# Designing a nanobody against UPF0235 protein KDA68_10360

The target is UPF0235 protein KDA68_10360 from a Planctomycetaceae bacterium.

Target sequence: MSDLPPYLEAHPDGVLVTVQARAGGSRNAITETQGDALKMMVTQVPEKGKANKVLCEVLARGLGLRKSQVELISGETSPRKKFLIRGTTVDELALRLASN

Starting nanobody, numbered sequentially along the chain: QVQLVESGGGLVQAGGSLRLACIASGRTSRLGQDAWFRQAPGKEREFVAAILRFSGRTYYGESVKGRFTISRDNAKNTVYLQMNRLKPEDTAVYFCAATRTIILDEPRPEDFDFWGQGTQVTVSS

Modelled complex:
């Protein structure tokens, strides 16, 4: 399984997901690209970490995960962020993506 | 460069069932979603159902909830709409649609990049 999407990478506690985020948009959305980041938009305006909480929720819902599985671990004040997904592995996620 | 082709439409009596299929040719994104919309004469396109490709999570319009089921066969790149307990009010052209974007609010037609030509469903009383 060498076809890992560039926005995913292995982590000892699960899977890292790289995101390029936009707060204060018109929709709560996740867009897959060919690049090294998922593009995300949330309607929550950028205010004191509120957008980061909503990003976790949107990412969890979009990937069919529990909110508790998703944690922001890098990029708190940057549009480019890394989220840790617990309770799965990069091999498991890559296999699900490859089945399409 | 995705082409969508619907099938399974037709004439059915009220209370009956139909199963629509939408076959995609070309590559679709792994994280997007597929949807069915419908349009009755003189009305705007109405959201019917959507399914997220990656998670399999489904969403339904209020008027069809409990009666219609959307599903997807990833191996065949095909999405289905099982329509049970059909009513005359379900009469419409049904369109399948696809996008690379997961939308977590109610889907709108403008959220979708690719559309089929539609298949007619007519429910007689």
């Amino acid at each position: 399984m060498s076809d890992l999407p560039p926005y995913l990478e292995a982590h000892p506690d699960g899977v890292l997901v790289t995101v390029q985020a936009r707060a204060g948009g018109s929709r709560n959305a996740i867009t897959e690209t060919q690049g090294d980041a998922l593009k995300m938009m949330v309607t929550q305006v950028p205010e004191k970490g509120k957008a980061n909480k909503v990003l976790c929720e949107v990412l969890a819902r979009g990937l069919g995960l529990r909110k508790s599985q998703v944690e922001l671990i890098s990029g708190e004040t940057s549009p480019r962020k890394k989220f840790l997904i617990r309770g799965t592995t990069v091999d498991e996620l890559a296999l699900r993506l490859a089945s399409n | 460069q995705v082409q969508l082709v619907e099938s399974g439409g037709g004439l059915v009596q009220a209370g009956g069932s139909l199963r629509l299929a939408c076959i995609a040719s070309g590559r679709t994104s792994r994280l997007g979603q597929d949807a069915w919309f419908r349009q009755a004469p003189g009305k705007e396109r109405e959201f019917v159902a959507a399914i997220l490709r990656f998670s399999g999570r489904t969403y339904y319009g209020e008027s069809v909830k409990g009666r219609f089921t959307i599903s997807r066969d990833n191996a065949k790149n095909t999405v289905y709409l099982q329509m049970n307990r059909l009513k005359p009010e379900d009469t419409a052209v049904y369109f399948c649609a696809a996008t690379r974007t997961i939308i977590l609010d109610e889907p709108r037609p403008e959220d979708f990049d690719f559309w089929g030509q539609g298949t007619q469903v007519t429910v007689s009383s």

All structures and outcomes here are computed rather than measured, and real binding may differ.

## Variant 1

Problem: Ser29 in the binder's CDR1 grazes target Glu32. What does asparagine in place of Ser29 do?

Solution: Predicted binding is about the same, so the parent sequence stays. Asn29 hydrogen-bonds to the backbone of Glu32, with no evident benefit.

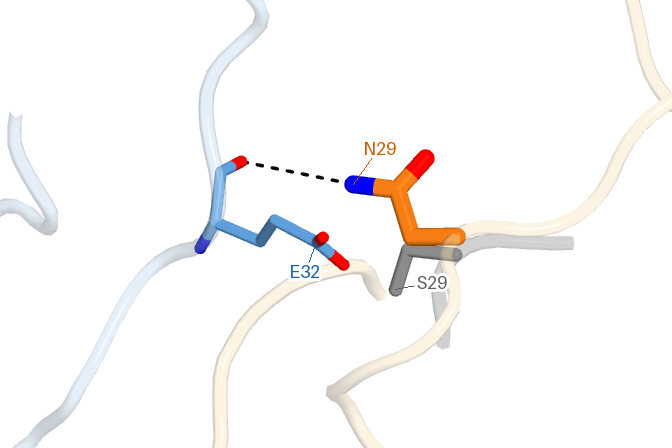
Asparagine in place of Ser29 near target Glu32, with the old side chain gray, the new one orange and the target blue. In every panel, a dashed line is a polar contact in that particular model; the text counts only contacts that most of the models share.

## Variant 2

Problem: Arg57 in CDR2 has no stable target contact. How does glutamate in place of Arg57 fare?

Solution: The variant is expected to bind much as before and is not kept. Glu57 forms a salt bridge with target Arg61, to which binder Tyr59 now hydrogen-bonds. Water may compete for these polar contacts.

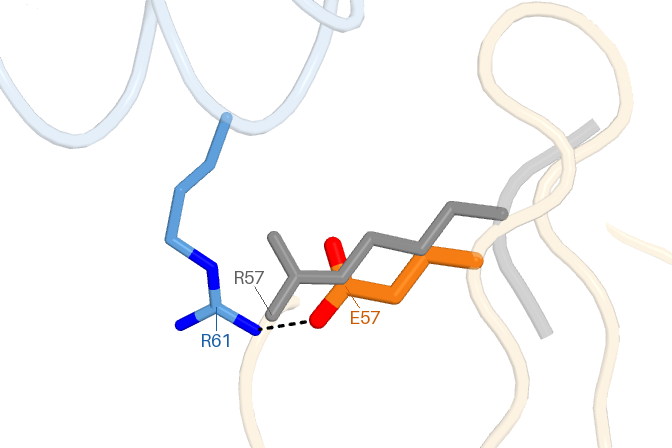
Glutamate in place of Arg57, with target Arg61.

## Variant 3

Problem: Asp105 in CDR3 forms a salt bridge with target Arg27. What follows from asparagine in place of Asp105?

Solution: Predicted binding holds level, and the parent sequence stays. Asn105 rests against Arg27 and hydrogen-bonds to the backbone of target Asn28, while binder Leu104 loses its hydrogen bond to target Arg61. The charge at 105 seems dispensable.

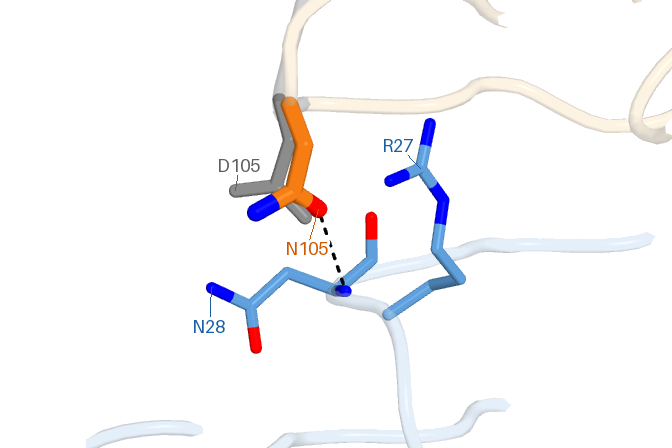
Asparagine in place of Asp105, with target Arg27 and Asn28.

## Variant 4

Problem: Asp111 in CDR3 also pairs with target Arg27. What happens with tyrosine in place of Asp111?

Solution: The variant is predicted to bind worse and is dropped. Tyr111 lies against Arg27, but the salt bridge goes, as do the bonds from binder Asp105 and Glu106 to that arginine. Asp111 may hold it in position for them.

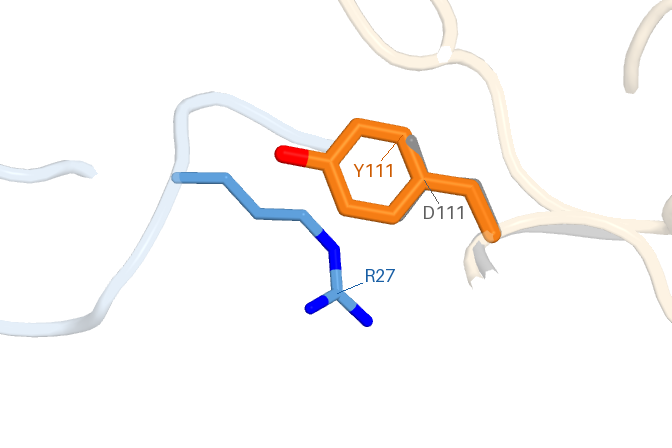
Tyrosine in place of Asp111, with target Arg27.

## Variant 5

Problem: Leu31 in CDR1 nestles against target Glu32, Leu38 and Leu97, its backbone bonding to Glu32. Ile102 in CDR3 touches target Ile30 and Gly62 and pairs backbones with Ile30. What of threonine in place of Leu31 with methionine in place of Ile102?

Solution: A weaker binder is expected, so neither is kept. Met102 preserves the old contacts, whereas Thr31 only brushes Glu32, and binder Arg30 loses its backbone hydrogen bonds. Lost hydrophobic packing at 31 is a plausible cause, though neither mutation is tested alone.

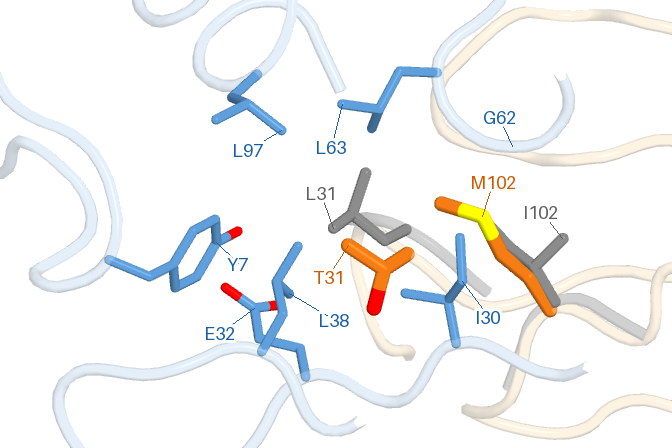
Threonine in place of Leu31 and methionine in place of Ile102, with target residues including Ile30, Glu32, Leu38 and Leu97.

## Variant 6

Problem: Arg30 in CDR1 touches target Leu97, and its backbone hydrogen-bonds to target Glu32 and Asn100. Arg53 in CDR2 grazes Asn100. How does isoleucine in place of Arg30 fare alongside glycine in place of Arg53?

Solution: The pair is predicted to bind worse and is discarded. Ile30 keeps only the Leu97 contact, and Gly53 makes no lasting contact. The missing hydrogen bonds may matter, but either mutation could be responsible.

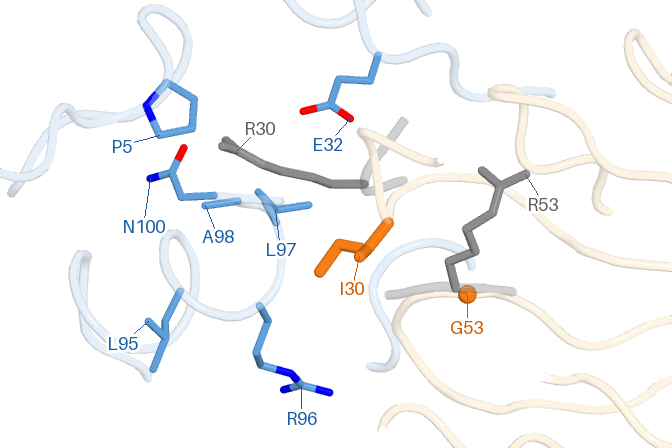
Isoleucine in place of Arg30 and glycine in place of Arg53, with target residues including Glu32, Leu97 and Asn100.

## Variant 7

Problem: Arg108 in CDR3 lies against target Arg27, bringing positive charges together. What does asparagine in place of Arg108 do?

Solution: No real change in binding is predicted, and the parent sequence stays. Asn108 hardly reaches Arg27, so reduced repulsion may be offset by lost packing.

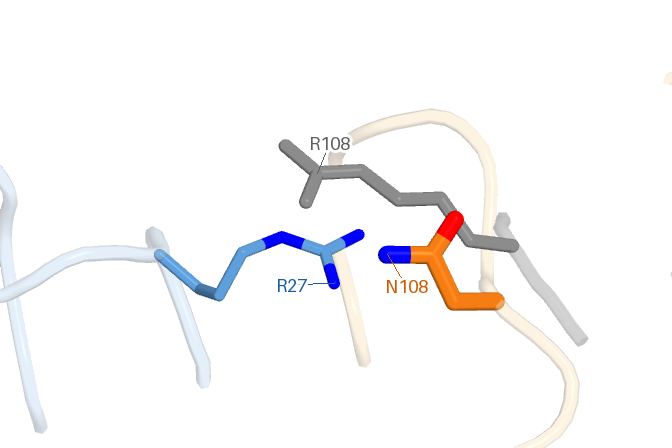
Asparagine in place of Arg108, with target Arg27.

## Variant 8

Problem: Binder Asp111 has its salt bridge with target Arg27. What follows from glycine in place of Asp111?

Solution: This is expected to be a far weaker binder and is dropped. Gly111 scarcely touches Arg27, and binder Asp105 and Glu106 again lose their bonds to it. Glycine offers neither charge nor tyrosine's packing, which may explain the larger loss.

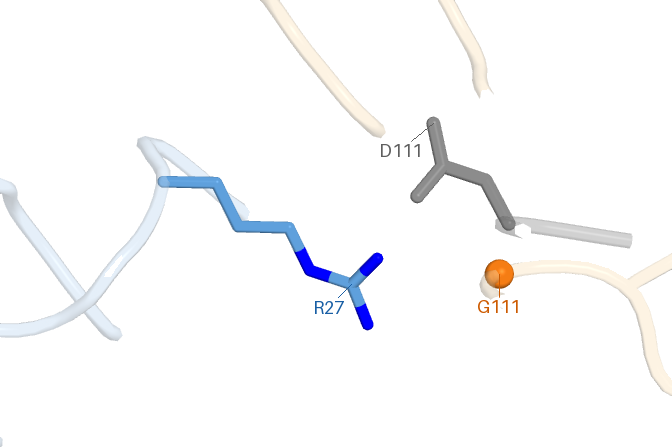
Glycine in place of Asp111, with target Arg27.

## Variant 9

Problem: Binder Leu31 sits against target Glu32, Leu38 and Leu97. What happens with arginine in place of Leu31?

Solution: The variant is predicted to bind worse and is set aside. The nanobody shifts on the target. Arg31 touches Leu97 and hydrogen-bonds to the backbone of target Thr31, but binder Arg30 loses its contacts. A long, charged side chain probably suits this hydrophobic patch poorly.

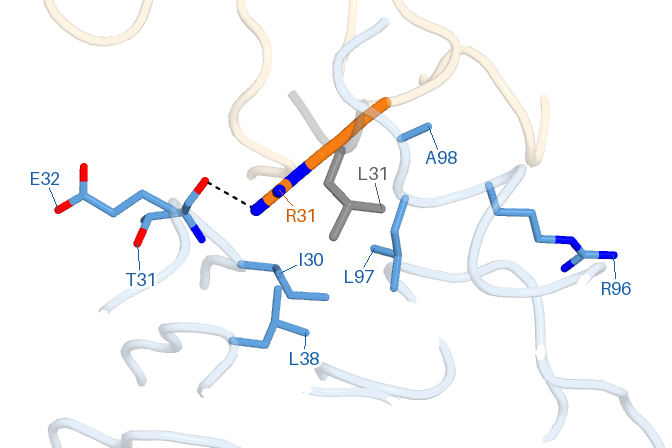
Arginine in place of Leu31, with target residues including Thr31, Glu32, Leu38 and Leu97.

## Variant 10

Problem: Tyr59 in CDR2 has no stable target contact, and Arg100 in CDR3 rests on target Thr31. What of histidine in place of Tyr59 and histidine in place of Arg100?

Solution: Expected binding is essentially unchanged, and neither is kept. His59 makes no lasting contact, while His100 skims target Ile30, Thr31 and Glu32. Neither original side chain appears essential.

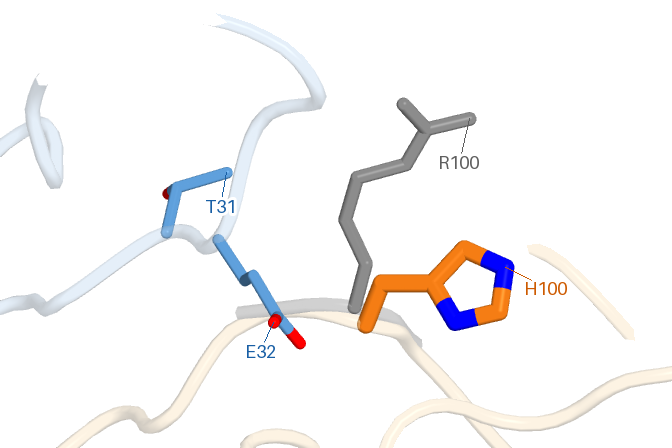
Histidine in place of Arg100, with target Thr31 and Glu32.

## Variant 11

Problem: Binder Asp105 forms a salt bridge with target Arg27. How does glycine in place of Asp105 fare?

Solution: The variant is predicted to bind better and becomes the parent sequence. Gly105 has no stable target contact. Binder Leu31 now reaches target Leu63, while binder Leu104 loses its bond to target Arg61. Since asparagine here brings no gain, glycine's backbone freedom may be what helps, letting CDR3 settle.

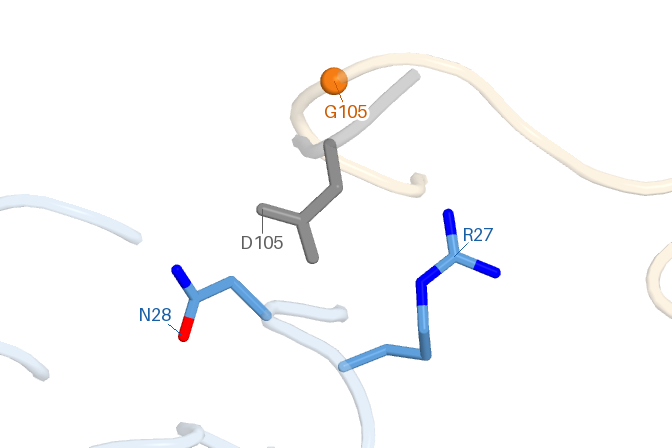
Glycine in place of Asp105, with target Arg27 and Asn28.

## Variant 12

Problem: With Gly105 present, binder Asp111 still pairs with target Arg27. What does tyrosine in place of Asp111 do now?

Solution: Again a weaker binder is expected, and Asp111 stays. Tyr111 touches Arg27, but the salt bridge and binder Glu106's backbone bond to it vanish. Packing apparently cannot replace the charge.

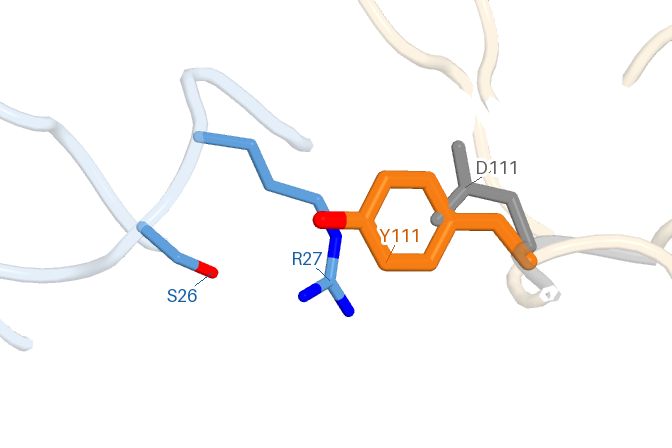
Tyrosine in place of Asp111, with target Ser26 and Arg27.

## Variant 13

Problem: Binder Arg30 now touches target Pro5, Glu32 and Leu97, with a salt bridge to Glu32 and backbone hydrogen bonds to Glu32 and target Asn100. What follows from asparagine in place of Arg30?

Solution: This is expected to be a stronger binder and becomes the parent sequence. Asn30's side chain hydrogen-bonds to the backbone of target Arg96 and Ala98. It also pairs backbones with Leu97 and rests on Leu97 and target Ser99. A short amide probably suits the backbone groups at this helix end, outweighing the lost salt bridge.

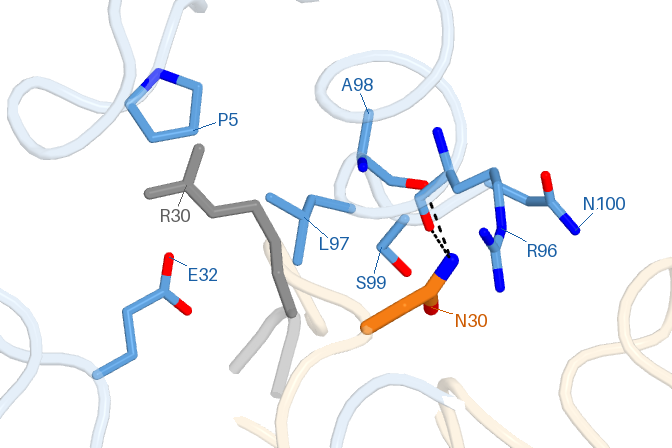
Asparagine in place of Arg30, with target residues including Glu32, Arg96, Leu97 and Ala98.

## Variant 14

Problem: Pro107 in CDR3 only brushes target Arg27. What happens with glutamate in place of Pro107?

Solution: The variant is predicted to bind worse and is dropped. Glu107 finds no stable partner, and small gains and losses elsewhere give no clear explanation. Proline may help by stiffening this part of the loop.

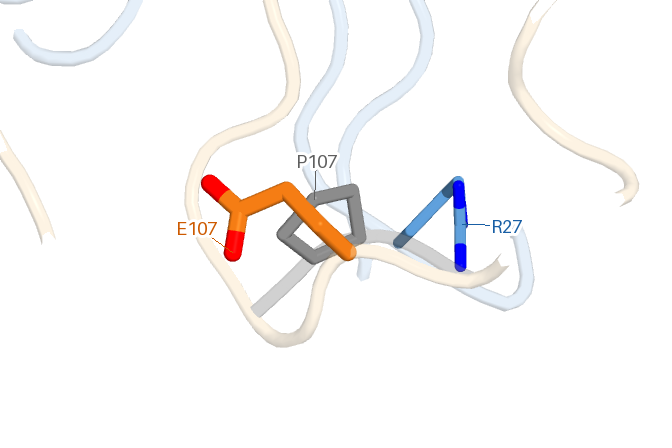
Glutamate in place of Pro107, with target Arg27.

## Variant 15

Problem: Phe54 in CDR2 lies on target Leu63, Leu93, Arg96 and Leu97. Ile103 in CDR3 grazes target Arg27, Asn28 and Ala29. What of leucine in place of Phe54 with glutamate in place of Ile103?

Solution: The combination is expected to be a weaker binder and is not kept. Leu54 retains its contacts except Leu93, and Glu103 gains a salt bridge with Arg27. These contacts do not explain the loss or show which mutation causes it.

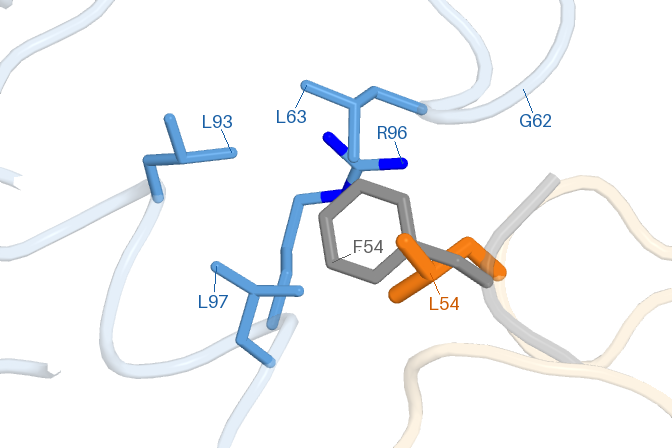
Leucine in place of Phe54, with target residues including Leu63, Leu93, Arg96 and Leu97.

## Variant 16

Problem: Binder Leu31 now touches target Glu32 and Leu97. How does tyrosine in place of Leu31 fare?

Solution: It is predicted to bind far worse, so leucine stays. Tyr31 additionally reaches target Ile30 and Thr31, but binder Ile102 stops packing against Ile30, and binder Arg27 and Asn30 leave target Ser99. The ring probably crowds a site better suited to leucine.

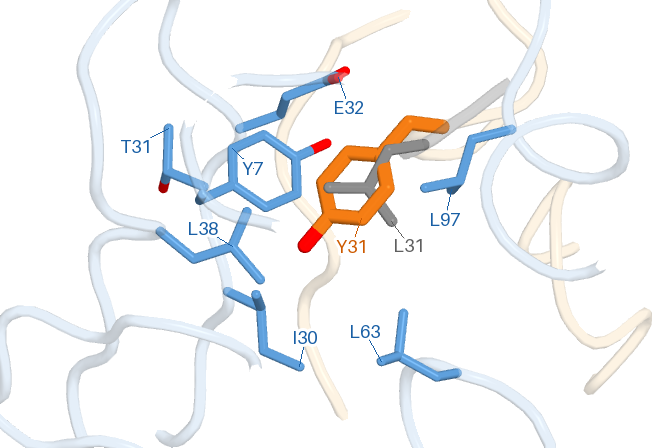
Tyrosine in place of Leu31, with target residues including Ile30, Thr31, Glu32 and Leu97.

## Variant 17

Problem: Leu52 in CDR2 grazes target Gly62, and binder Phe54 covers target Leu63, Leu93, Arg96 and Leu97. What follows from asparagine in place of Leu52 with valine in place of Phe54?

Solution: The variant is predicted to bind better, and both mutations are kept. Asn52 hydrogen-bonds to the backbone of Gly62, Val54 retains Leu63 and Leu97, and binder Arg100 pairs backbones with target Glu32. Binder Asn30 loses target Ala98 and Ser99. A smaller side chain and a new hydrogen bond may seat CDR2 better, but their contributions cannot be separated.

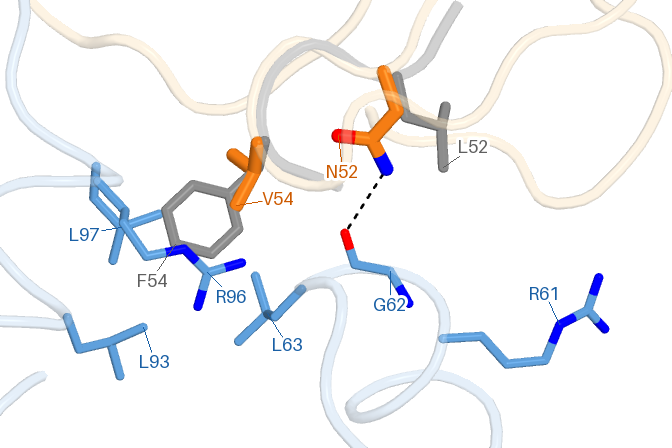
Asparagine in place of Leu52 and valine in place of Phe54, with target residues including Gly62, Leu63 and Leu97.

## What the target wants

Variant 17 is the best design. It carries Asn30, Asn52, Val54 and Gly105 and is predicted to bind far better than the starting nanobody.

Final sequence: QVQLVESGGGLVQAGGSLRLACIASGRTSNLGQDAWFRQAPGKEREFVAAINRVSGRTYYGESVKGRFTISRDNAKNTVYLQMNRLKPEDTAVYFCAATRTIILGEPRPEDFDFWGQGTQVTVSS

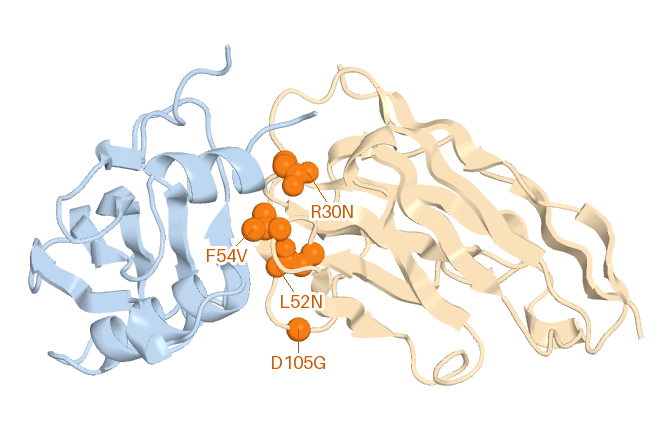
The final complex, with the target pale blue, the binder pale orange and side chains that differ from the start as orange spheres.

The predictions favor a CDR3 whose backbone pairs with the target's, through binder Arg100, Ile102 and Leu104 to target Glu32, Ile30 and Asn28, respectively. Binder Asp111 supplies the important negative charge for target Arg27, while glycine is preferred at binder position 105 and proline at 107.

On the target's hydrophobic patch of Leu38, Leu63 and Leu97, the predictions favor leucine at binder position 31 and allow valine at 54. Short amides suit the nearby target backbone: binder Asn30 at Arg96 and Leu97, and Asn52, tested only with Val54, at Gly62.

The mutations to avoid are those that remove Asp111's charge or put a bulky or charged residue at binder position 31. Extra salt bridges bring no predicted gain in the variants tried.